Side-chain substitutions in a minibinder against a MerR family regulator

The target is a MerR family transcriptional regulator from Campylobacterales, possibly just one domain of it. Its binding site is a mostly helical surface where aromatic side chains lie among lysines and arginines.

Target sequence: MASTIIEVSKATGISKYTLRFWVKKGLFPLLERDKNGVNYFSQKDIEWASWIECLREMEMSIEDIKTYERLAFQGIKTAKQRKQMLQNQQNIVQTKIQKLELSMQKLSSKIQIYERMIKTGIDELNPSGKGYDFQIKQKNS

Starting minibinder, 94 residues: GPFELVELLRVLARVMRRAAAAMRDRDDRDDVQDAVDSAEEDIDKIERRLRRGDPDAPAEVRFEARQIVDAAKLVAILAPPEFGDALRAAMAAV

Backbone model:
């Protein structure tokens, strides 16, 4: 079954603008065109589009995606190279996740300090060294 | 409302165009500029339908908004980093 760009966009959630951009970058060299120049995606092309979008979401560069595609079209002999490219990108993303996790821990610690300050009414983080008796009133049940 | 969304999409398109103009890769610059031209044309068509009271146009502007926001995410990756905040702000407004 052959699909137009609009049909692919609806099926994958990838915008028509992004799909056209990928076509212009040569990431779909096997697309069929009708006599009016309309591009048609096979089911394999649709699966490939979804995979490219996944690689983009993992922050893989367009040049690396093109390299990965060239290797993929060469078949099984490049499987080890393709695996290494994906492992390298996985490591890059994992490092970013770890940095974000550390930042979240620091944020969580600061939030805990604020929770204490709200309960006590003392501003432990005031740069002046002065505590403010600021309390949030509680409604009686 | 749908007319406010049309104007927010035009703002996002203008930011995308400025970001494209700053891209180092000429082909990326040209391709994004073409996409922005196409998006502005589609926005204009949808706005004319809104003005006519076309009952389908409000849903279509929302659908177009999702597509333009998705494209803007790609632009944010391609563009110099200084455009990142402007693109994120314009996308969030949509």
């Amino acid at each position: 079954m052959a699909s137009t760009i609009i049909e692919v966009s609806k099926a994958t959630g990838i915008s028509k603008y992004t799909l056209r951009f990928w076509v212009k970058k040569g990431l779909f060299p096997l697309l069929e065109r009708d006599k009016n120049g309309v591009n048609y995606f096979s089911q394999k092309d649709i699966e490939w589009a979804s995979w490219i979008e996944c690689l983009r979401e993992m922050e893989m560069s367009i040049e690396d995606i093109k390299t990965y595609e060239r290797l993929a079209f060469q078949g099984i002999k490049t499987a080890k190279q393709r695996k290494q490219m994906l492992q390298n990108q996985q490591n890059i993303v994992q490092t970013k996740i770890q940095k974000l996790e550390l930042s979240m821990q620091k944020l969580s610690s600061k939030i805990q300090i604020y929770e204490r300050m709200i309960k006590t009414g003392i501003d432990e983080l005031n740069p002046s060294g002065k505590g403010y008796d600021f309390q949030i009133k509680q409604k009686n049940s | 409302g749908p007319f406010e969304l049309v104007e927010l999409l035009r703002v996002l398109a203008r930011v995308m165009r400025r970001a494209a103009a700053a891209m180092r890769d000429r082909d990326d610059r040209d391709d994004v500029q073409d996409a922005v031209d196409s998006a502005e044309e589609d926005i204009d068509k949808i706005e004319r339908r809104l003005r006519r009271g076309d009952p389908d146009a409000p849903a279509e502007v929302r659908f177009e908004a999702r597509q333009i926001v998705d494209a803007a995410k790609l632009v944010a990756i391609l563009a110099p980093p200084e455009f990142g905040d402007a693109l994120r702000a314009a996308m969030a407004a949509v």

The binder meets the site with its second and third helices, setting acidic residues against target Lys16, Lys24 and Lys25, and nonpolar ones against target Tyr17 and Phe21. All structures here are models, and every effect on binding is a computed estimate that no experiment has checked. Each variant is made from, and compared with, the best design so far, called the parent.

Changing binder aspartate 70 to threonine makes the modelled interaction far weaker. Asp70, on the third helix, hydrogen bonds to target Ser15 and Thr18, including the serine's backbone. A neutral, branched threonine may fit this polar spot poorly, although the variant has no reliable pose in which to check.

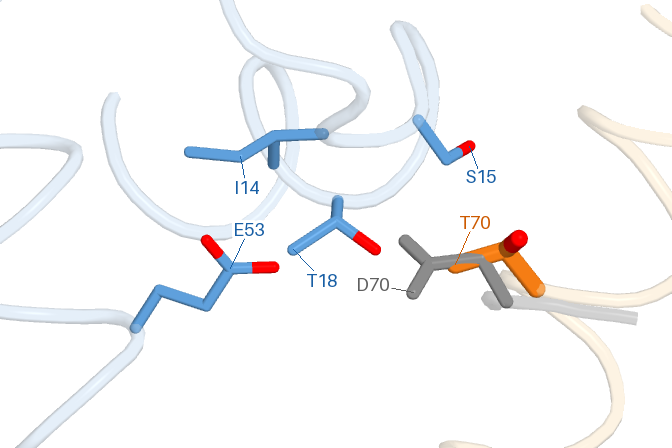
Aspartate 70 to threonine near target Ser15 and Thr18, with the old side chain gray, the new one orange and target residues blue. In every panel, a dashed line is a polar contact in that particular model; the text follows the consensus of the predictions, so the two can differ.

Glutamine 67 to glutamate, also on the third helix, is strongly disfavored by the calculation. Gln67 hydrogen bonds to target Ser9 and the Lys16 backbone, and lies against Ser15, Lys16 and Tyr17. Glutamate keeps the shape but adds a charge one turn from binder Glu64 and Asp70. Crowded negative charge is a possible cause, though the variant's placement is uncertain.

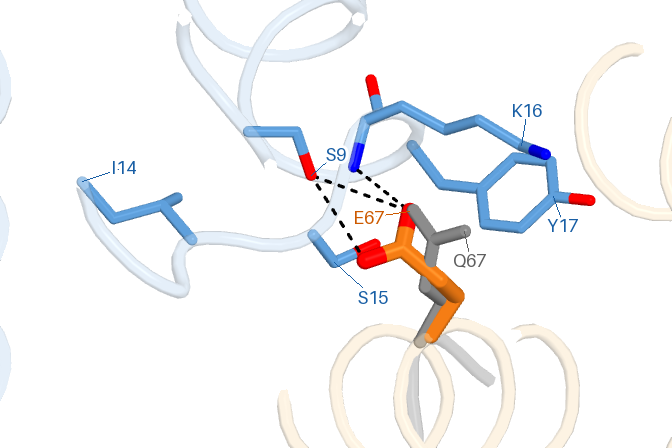
Glutamine 67 to glutamate, with target Ser9, Ser15, Lys16 and Tyr17.

Pairing aspartate 31 to alanine with glutamine 67 to glutamate underperforms in silico. In the parent's second helix, Asp31 forms a salt bridge with target Lys25 and rests against Phe21 and Lys24. Although alanine cannot form that bridge, the setback is smaller than with Glu67 alone, and no dependable pose explains why.

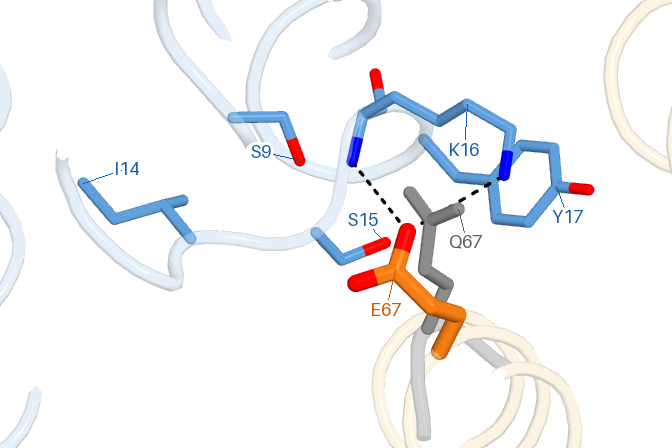
The glutamine 67 to glutamate substitution of this pair, near target Ser9, Lys16 and Tyr17.

With leucine 74 to alanine, the binder is predicted to bind more weakly. Leu74 reaches from the third helix to target Phe21. The variant cannot be placed with confidence, but a lone methyl group would probably leave that ring less covered.

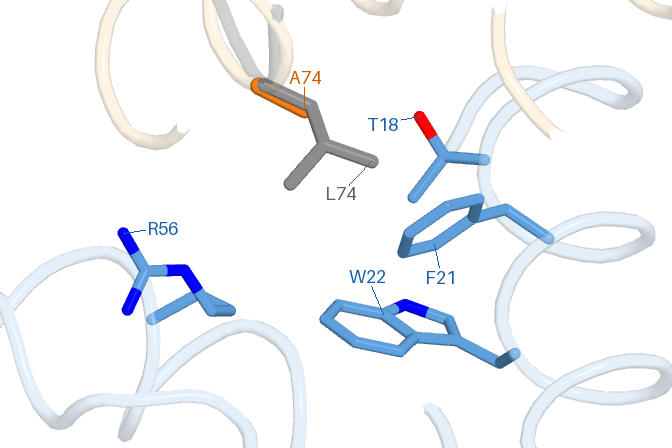
Leucine 74 to alanine, laid onto the parent's pose, with target Thr18, Phe21, Trp22 and Arg56.

Alanine 39 to phenylalanine, on the second helix, is predicted to be deleterious. The small Ala39 already touches target Tyr17, so a rigid aromatic ring may need more room than is available. This remains an inference, as the model settles on no clear binding arrangement.

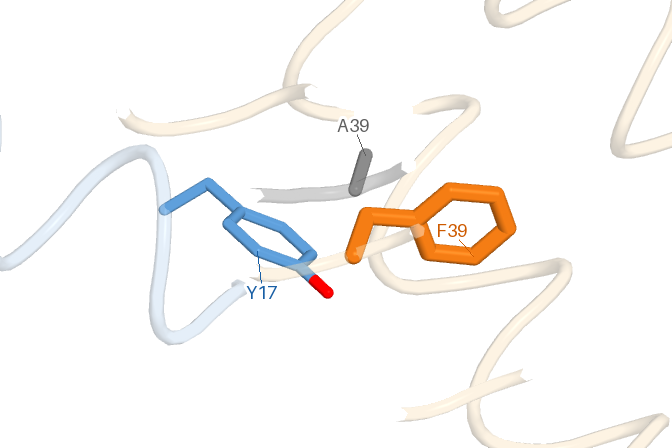
Alanine 39 to phenylalanine beside target Tyr17.

Alanine 71 to isoleucine, on the third helix, is predicted to be neutral. Both side chains contact target Tyr17. Nearby, binder Gln67 gains a backbone hydrogen bond with target Ser15 while Asp70 loses a hydrogen bond to the same serine. The extra bulk seems tolerated without reward, and the starting design remains the parent.

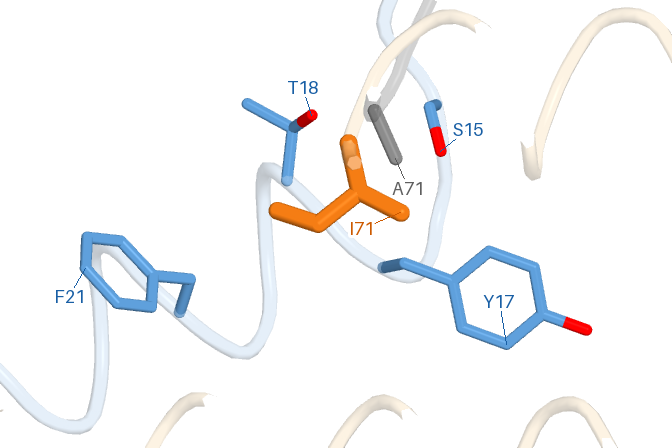
Alanine 71 to isoleucine, with target Ser15, Tyr17, Thr18 and Phe21.

The modelled interaction gets stronger with alanine 39 to isoleucine. The partner is still target Tyr17, but isoleucine offers more nonpolar surface to lay against its ring. Taken with the phenylalanine result, this suggests a space suited to a medium-sized aliphatic side chain. Ile39 is carried forward.

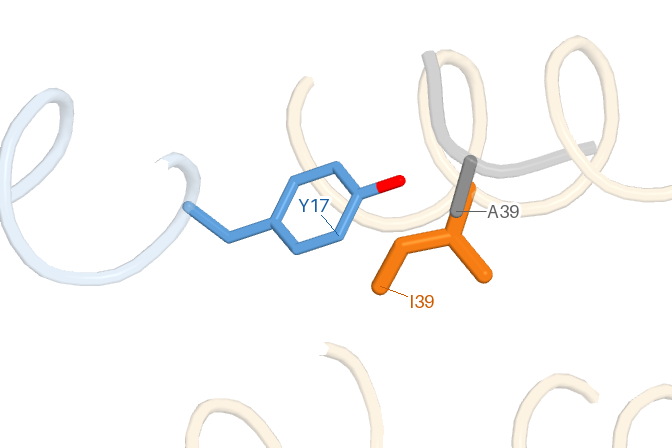
Alanine 39 to isoleucine beside target Tyr17.

Alanine 35 to methionine outperforms the new parent in silico. Ala35, one turn from Ile39, makes no consistent contact with the target, whereas methionine reaches both Tyr17 and Phe21. Its flexible, sulfur-containing chain suits aromatic neighbors and plausibly fills a gap beside the rings. The parent now carries Met35 and Ile39.

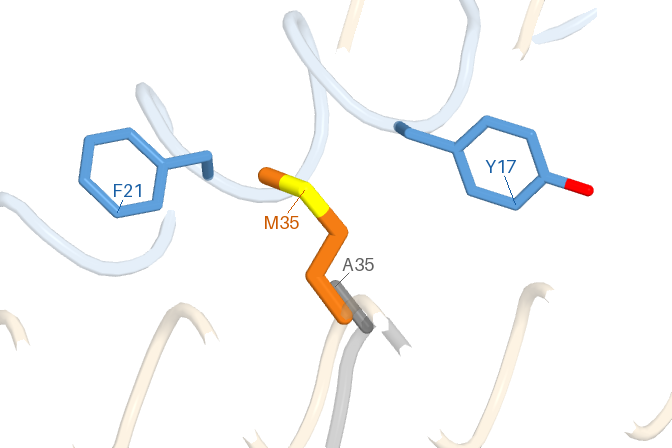
Alanine 35 to methionine, with target Tyr17 and Phe21.

Aspartate 34 to glycine leaves predicted binding about the same. Asp34, on the second helix, forms a salt bridge with target Lys24, and glycine offers no lasting contact in its place. The bridge appears dispensable, as is common where water competes for charged groups. The parent is retained.

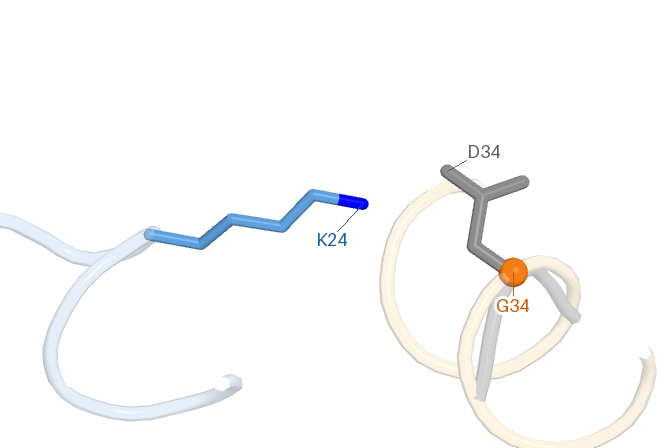
Aspartate 34 to glycine near target Lys24.

Together, aspartate 70 to glycine and leucine 74 to glutamate are favored by the calculation. In this parent, Asp70 hydrogen bonds to target Ser15 and Thr18 and pairs with Arg56, but also sits near the like-charged Glu53. Gly70 only grazes Ser15 and Thr18. Leu74 lies against target Thr18, Phe21, Trp22 and Arg56, while Glu74 keeps the Phe21 contact and forms a salt bridge with Arg56. Binder Asp42 and Gln67 also gain packing against target Tyr17 and Lys16, respectively.

In effect, the negative charge moves one turn along the helix, which may satisfy Arg56 with less repulsion from Glu53. Neither substitution can be credited alone, but the pair shows that the hydrogen bonds of Asp70 can be given up in this setting. Both pass into the parent.

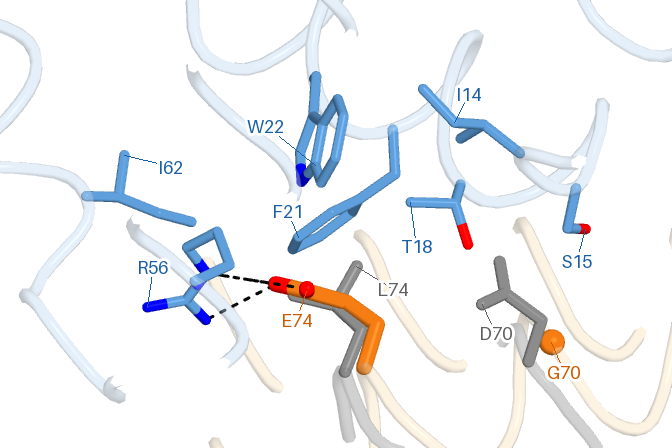
Aspartate 70 to glycine and leucine 74 to glutamate, with target Ser15, Thr18, Phe21, Trp22 and Arg56.

Glutamate 74 to phenylalanine weakens the modelled interaction. The ring touches a broad patch of the target, comprising Thr18, Phe21, Trp22, Arg56 and Ile62, but the salt bridge to Arg56 is gone. Wider packing apparently does not make up for the lost charge pair.

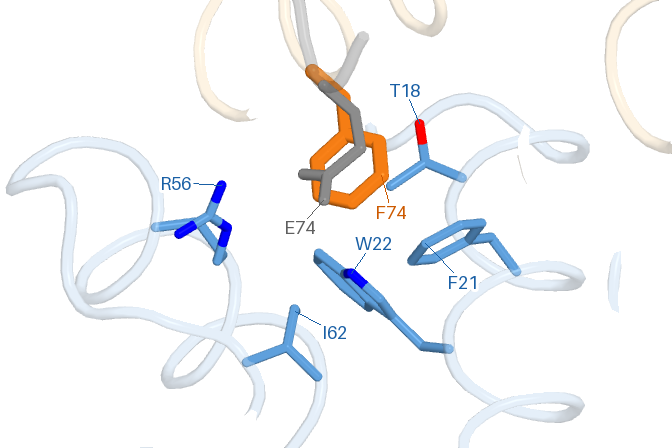
Glutamate 74 to phenylalanine among target Thr18, Phe21, Trp22, Arg56 and Ile62.

Combining aspartate 27 to proline with aspartate 34 to asparagine makes little difference to the calculation. Position 27, early in the second helix, only brushes target Lys25 with either side chain. Asn34 loses the bridge to target Lys24, and binder Asp31 and Asp42 lose their packing against Lys25 and Tyr17, respectively. The charge at position 34 again looks optional, and the parent stays.

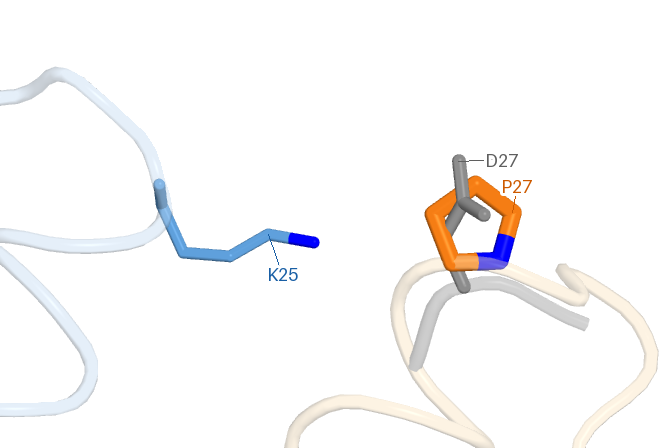
Aspartate 27 to proline near target Lys25.

Glutamate 64 to leucine with glutamine 67 to glutamate is predicted to be neutral. Leu64 still lies against target Tyr17 but gives up the hydrogen bond to it and the salt bridge with Lys16. Glu67 keeps the glutamine's contacts and adds its own bridge to Lys16. Glu67 may be tolerated now because the neighboring binder acids at 64 and 70 are gone, although the parent has changed elsewhere too. The pair is not kept.

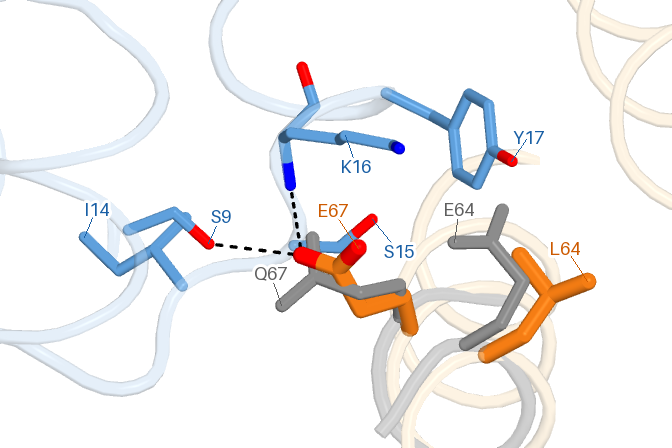
Glutamate 64 to leucine and glutamine 67 to glutamate, with target Ser9, Ser15, Lys16 and Tyr17.

The calculation disfavors glutamate 74 to alanine. Alanine touches target Thr18 but reaches neither Phe21 nor Arg56, so the cost probably reflects losing both the packing and the charge pairing of the longer side chain.

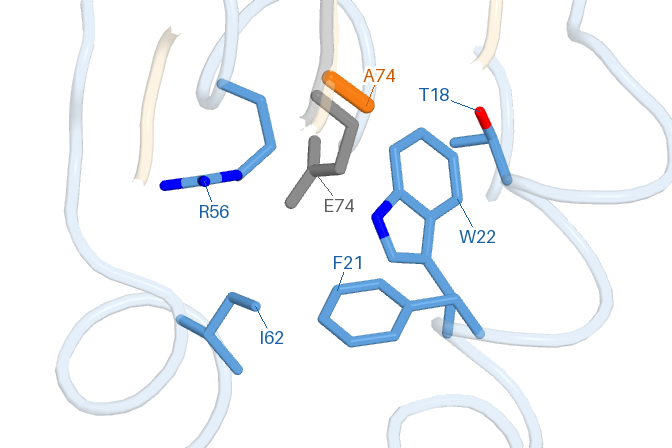
Glutamate 74 to alanine, with target Thr18, Phe21 and Arg56.

Isoleucine 77 to valine, on the third helix, leaves the modelled interaction essentially unchanged. Both residues rest against target Arg56 and Glu59, suggesting that isoleucine's extra carbon adds little. The parent keeps Ile77.

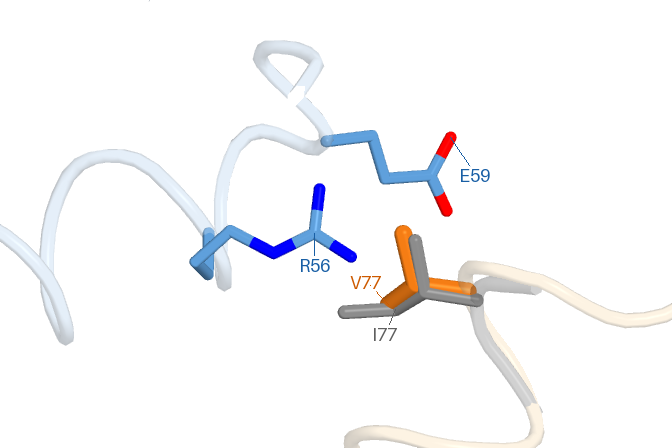
Isoleucine 77 to valine beside target Arg56 and Glu59.

The glutamate 74 to methionine variant is predicted to bind more weakly. Methionine preserves the contact with target Phe21 but cannot form a salt bridge with Arg56, and binder Asp42 loses its packing against target Tyr17. Because methionine has a similar reach to glutamate, the result points to charge as the useful property here.

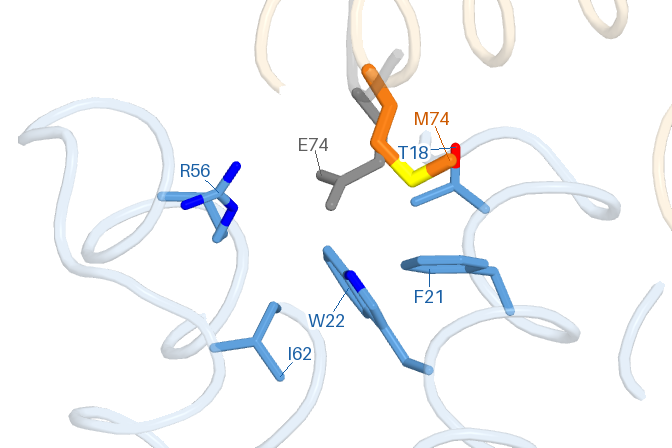
Glutamate 74 to methionine, with target Phe21, Trp22 and Arg56.

The best design overall carries alanine 35 to methionine, alanine 39 to isoleucine, aspartate 70 to glycine and leucine 74 to glutamate. It is predicted to bind far more tightly than the starting design, and its interface is modelled with confidence.

Final sequence: GPFELVELLRVLARVMRRAAAAMRDRDDRDDVQDMVDSIEEDIDKIERRLRRGDPDAPAEVRFEARQIVGAAKEVAILAPPEFGDALRAAMAAV

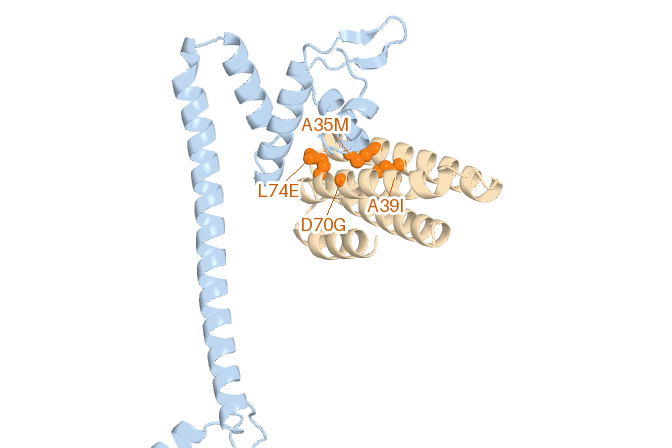
The whole final complex, with the target pale blue, the binder pale orange and the side chains that differ from the start as orange spheres.

Against this target, the predictions favor aliphatic cover for Tyr17 and Phe21. The binder supplies it with a long, flexible methionine at 35 and a medium-sized isoleucine at 39, supported by Val32, Ala71 and Leu78. Around that center, acidic side chains meet the target's positive charges: Asp42 and Glu64 pair with Lys16, Asp28 and Asp31 with Lys25, and Glu74 with Arg56. With glycine at 70, glutamate at 74 is preferred to small, flexible or aromatic nonpolar residues. Binder position 67 suits a polar side chain that hydrogen bonds to target Ser9 and the backbone around Lys16.

The calculations argue against phenylalanine at 39, alanine at 74 and, in the starting background, threonine at 70 or glutamate at 67 between the acids at 64 and 70. They are largely indifferent to the substitutions tried at 27, 34, 71 and 77. Matching side-chain size to the target's rings and placing charge well appear to matter more than touching as many residues as possible.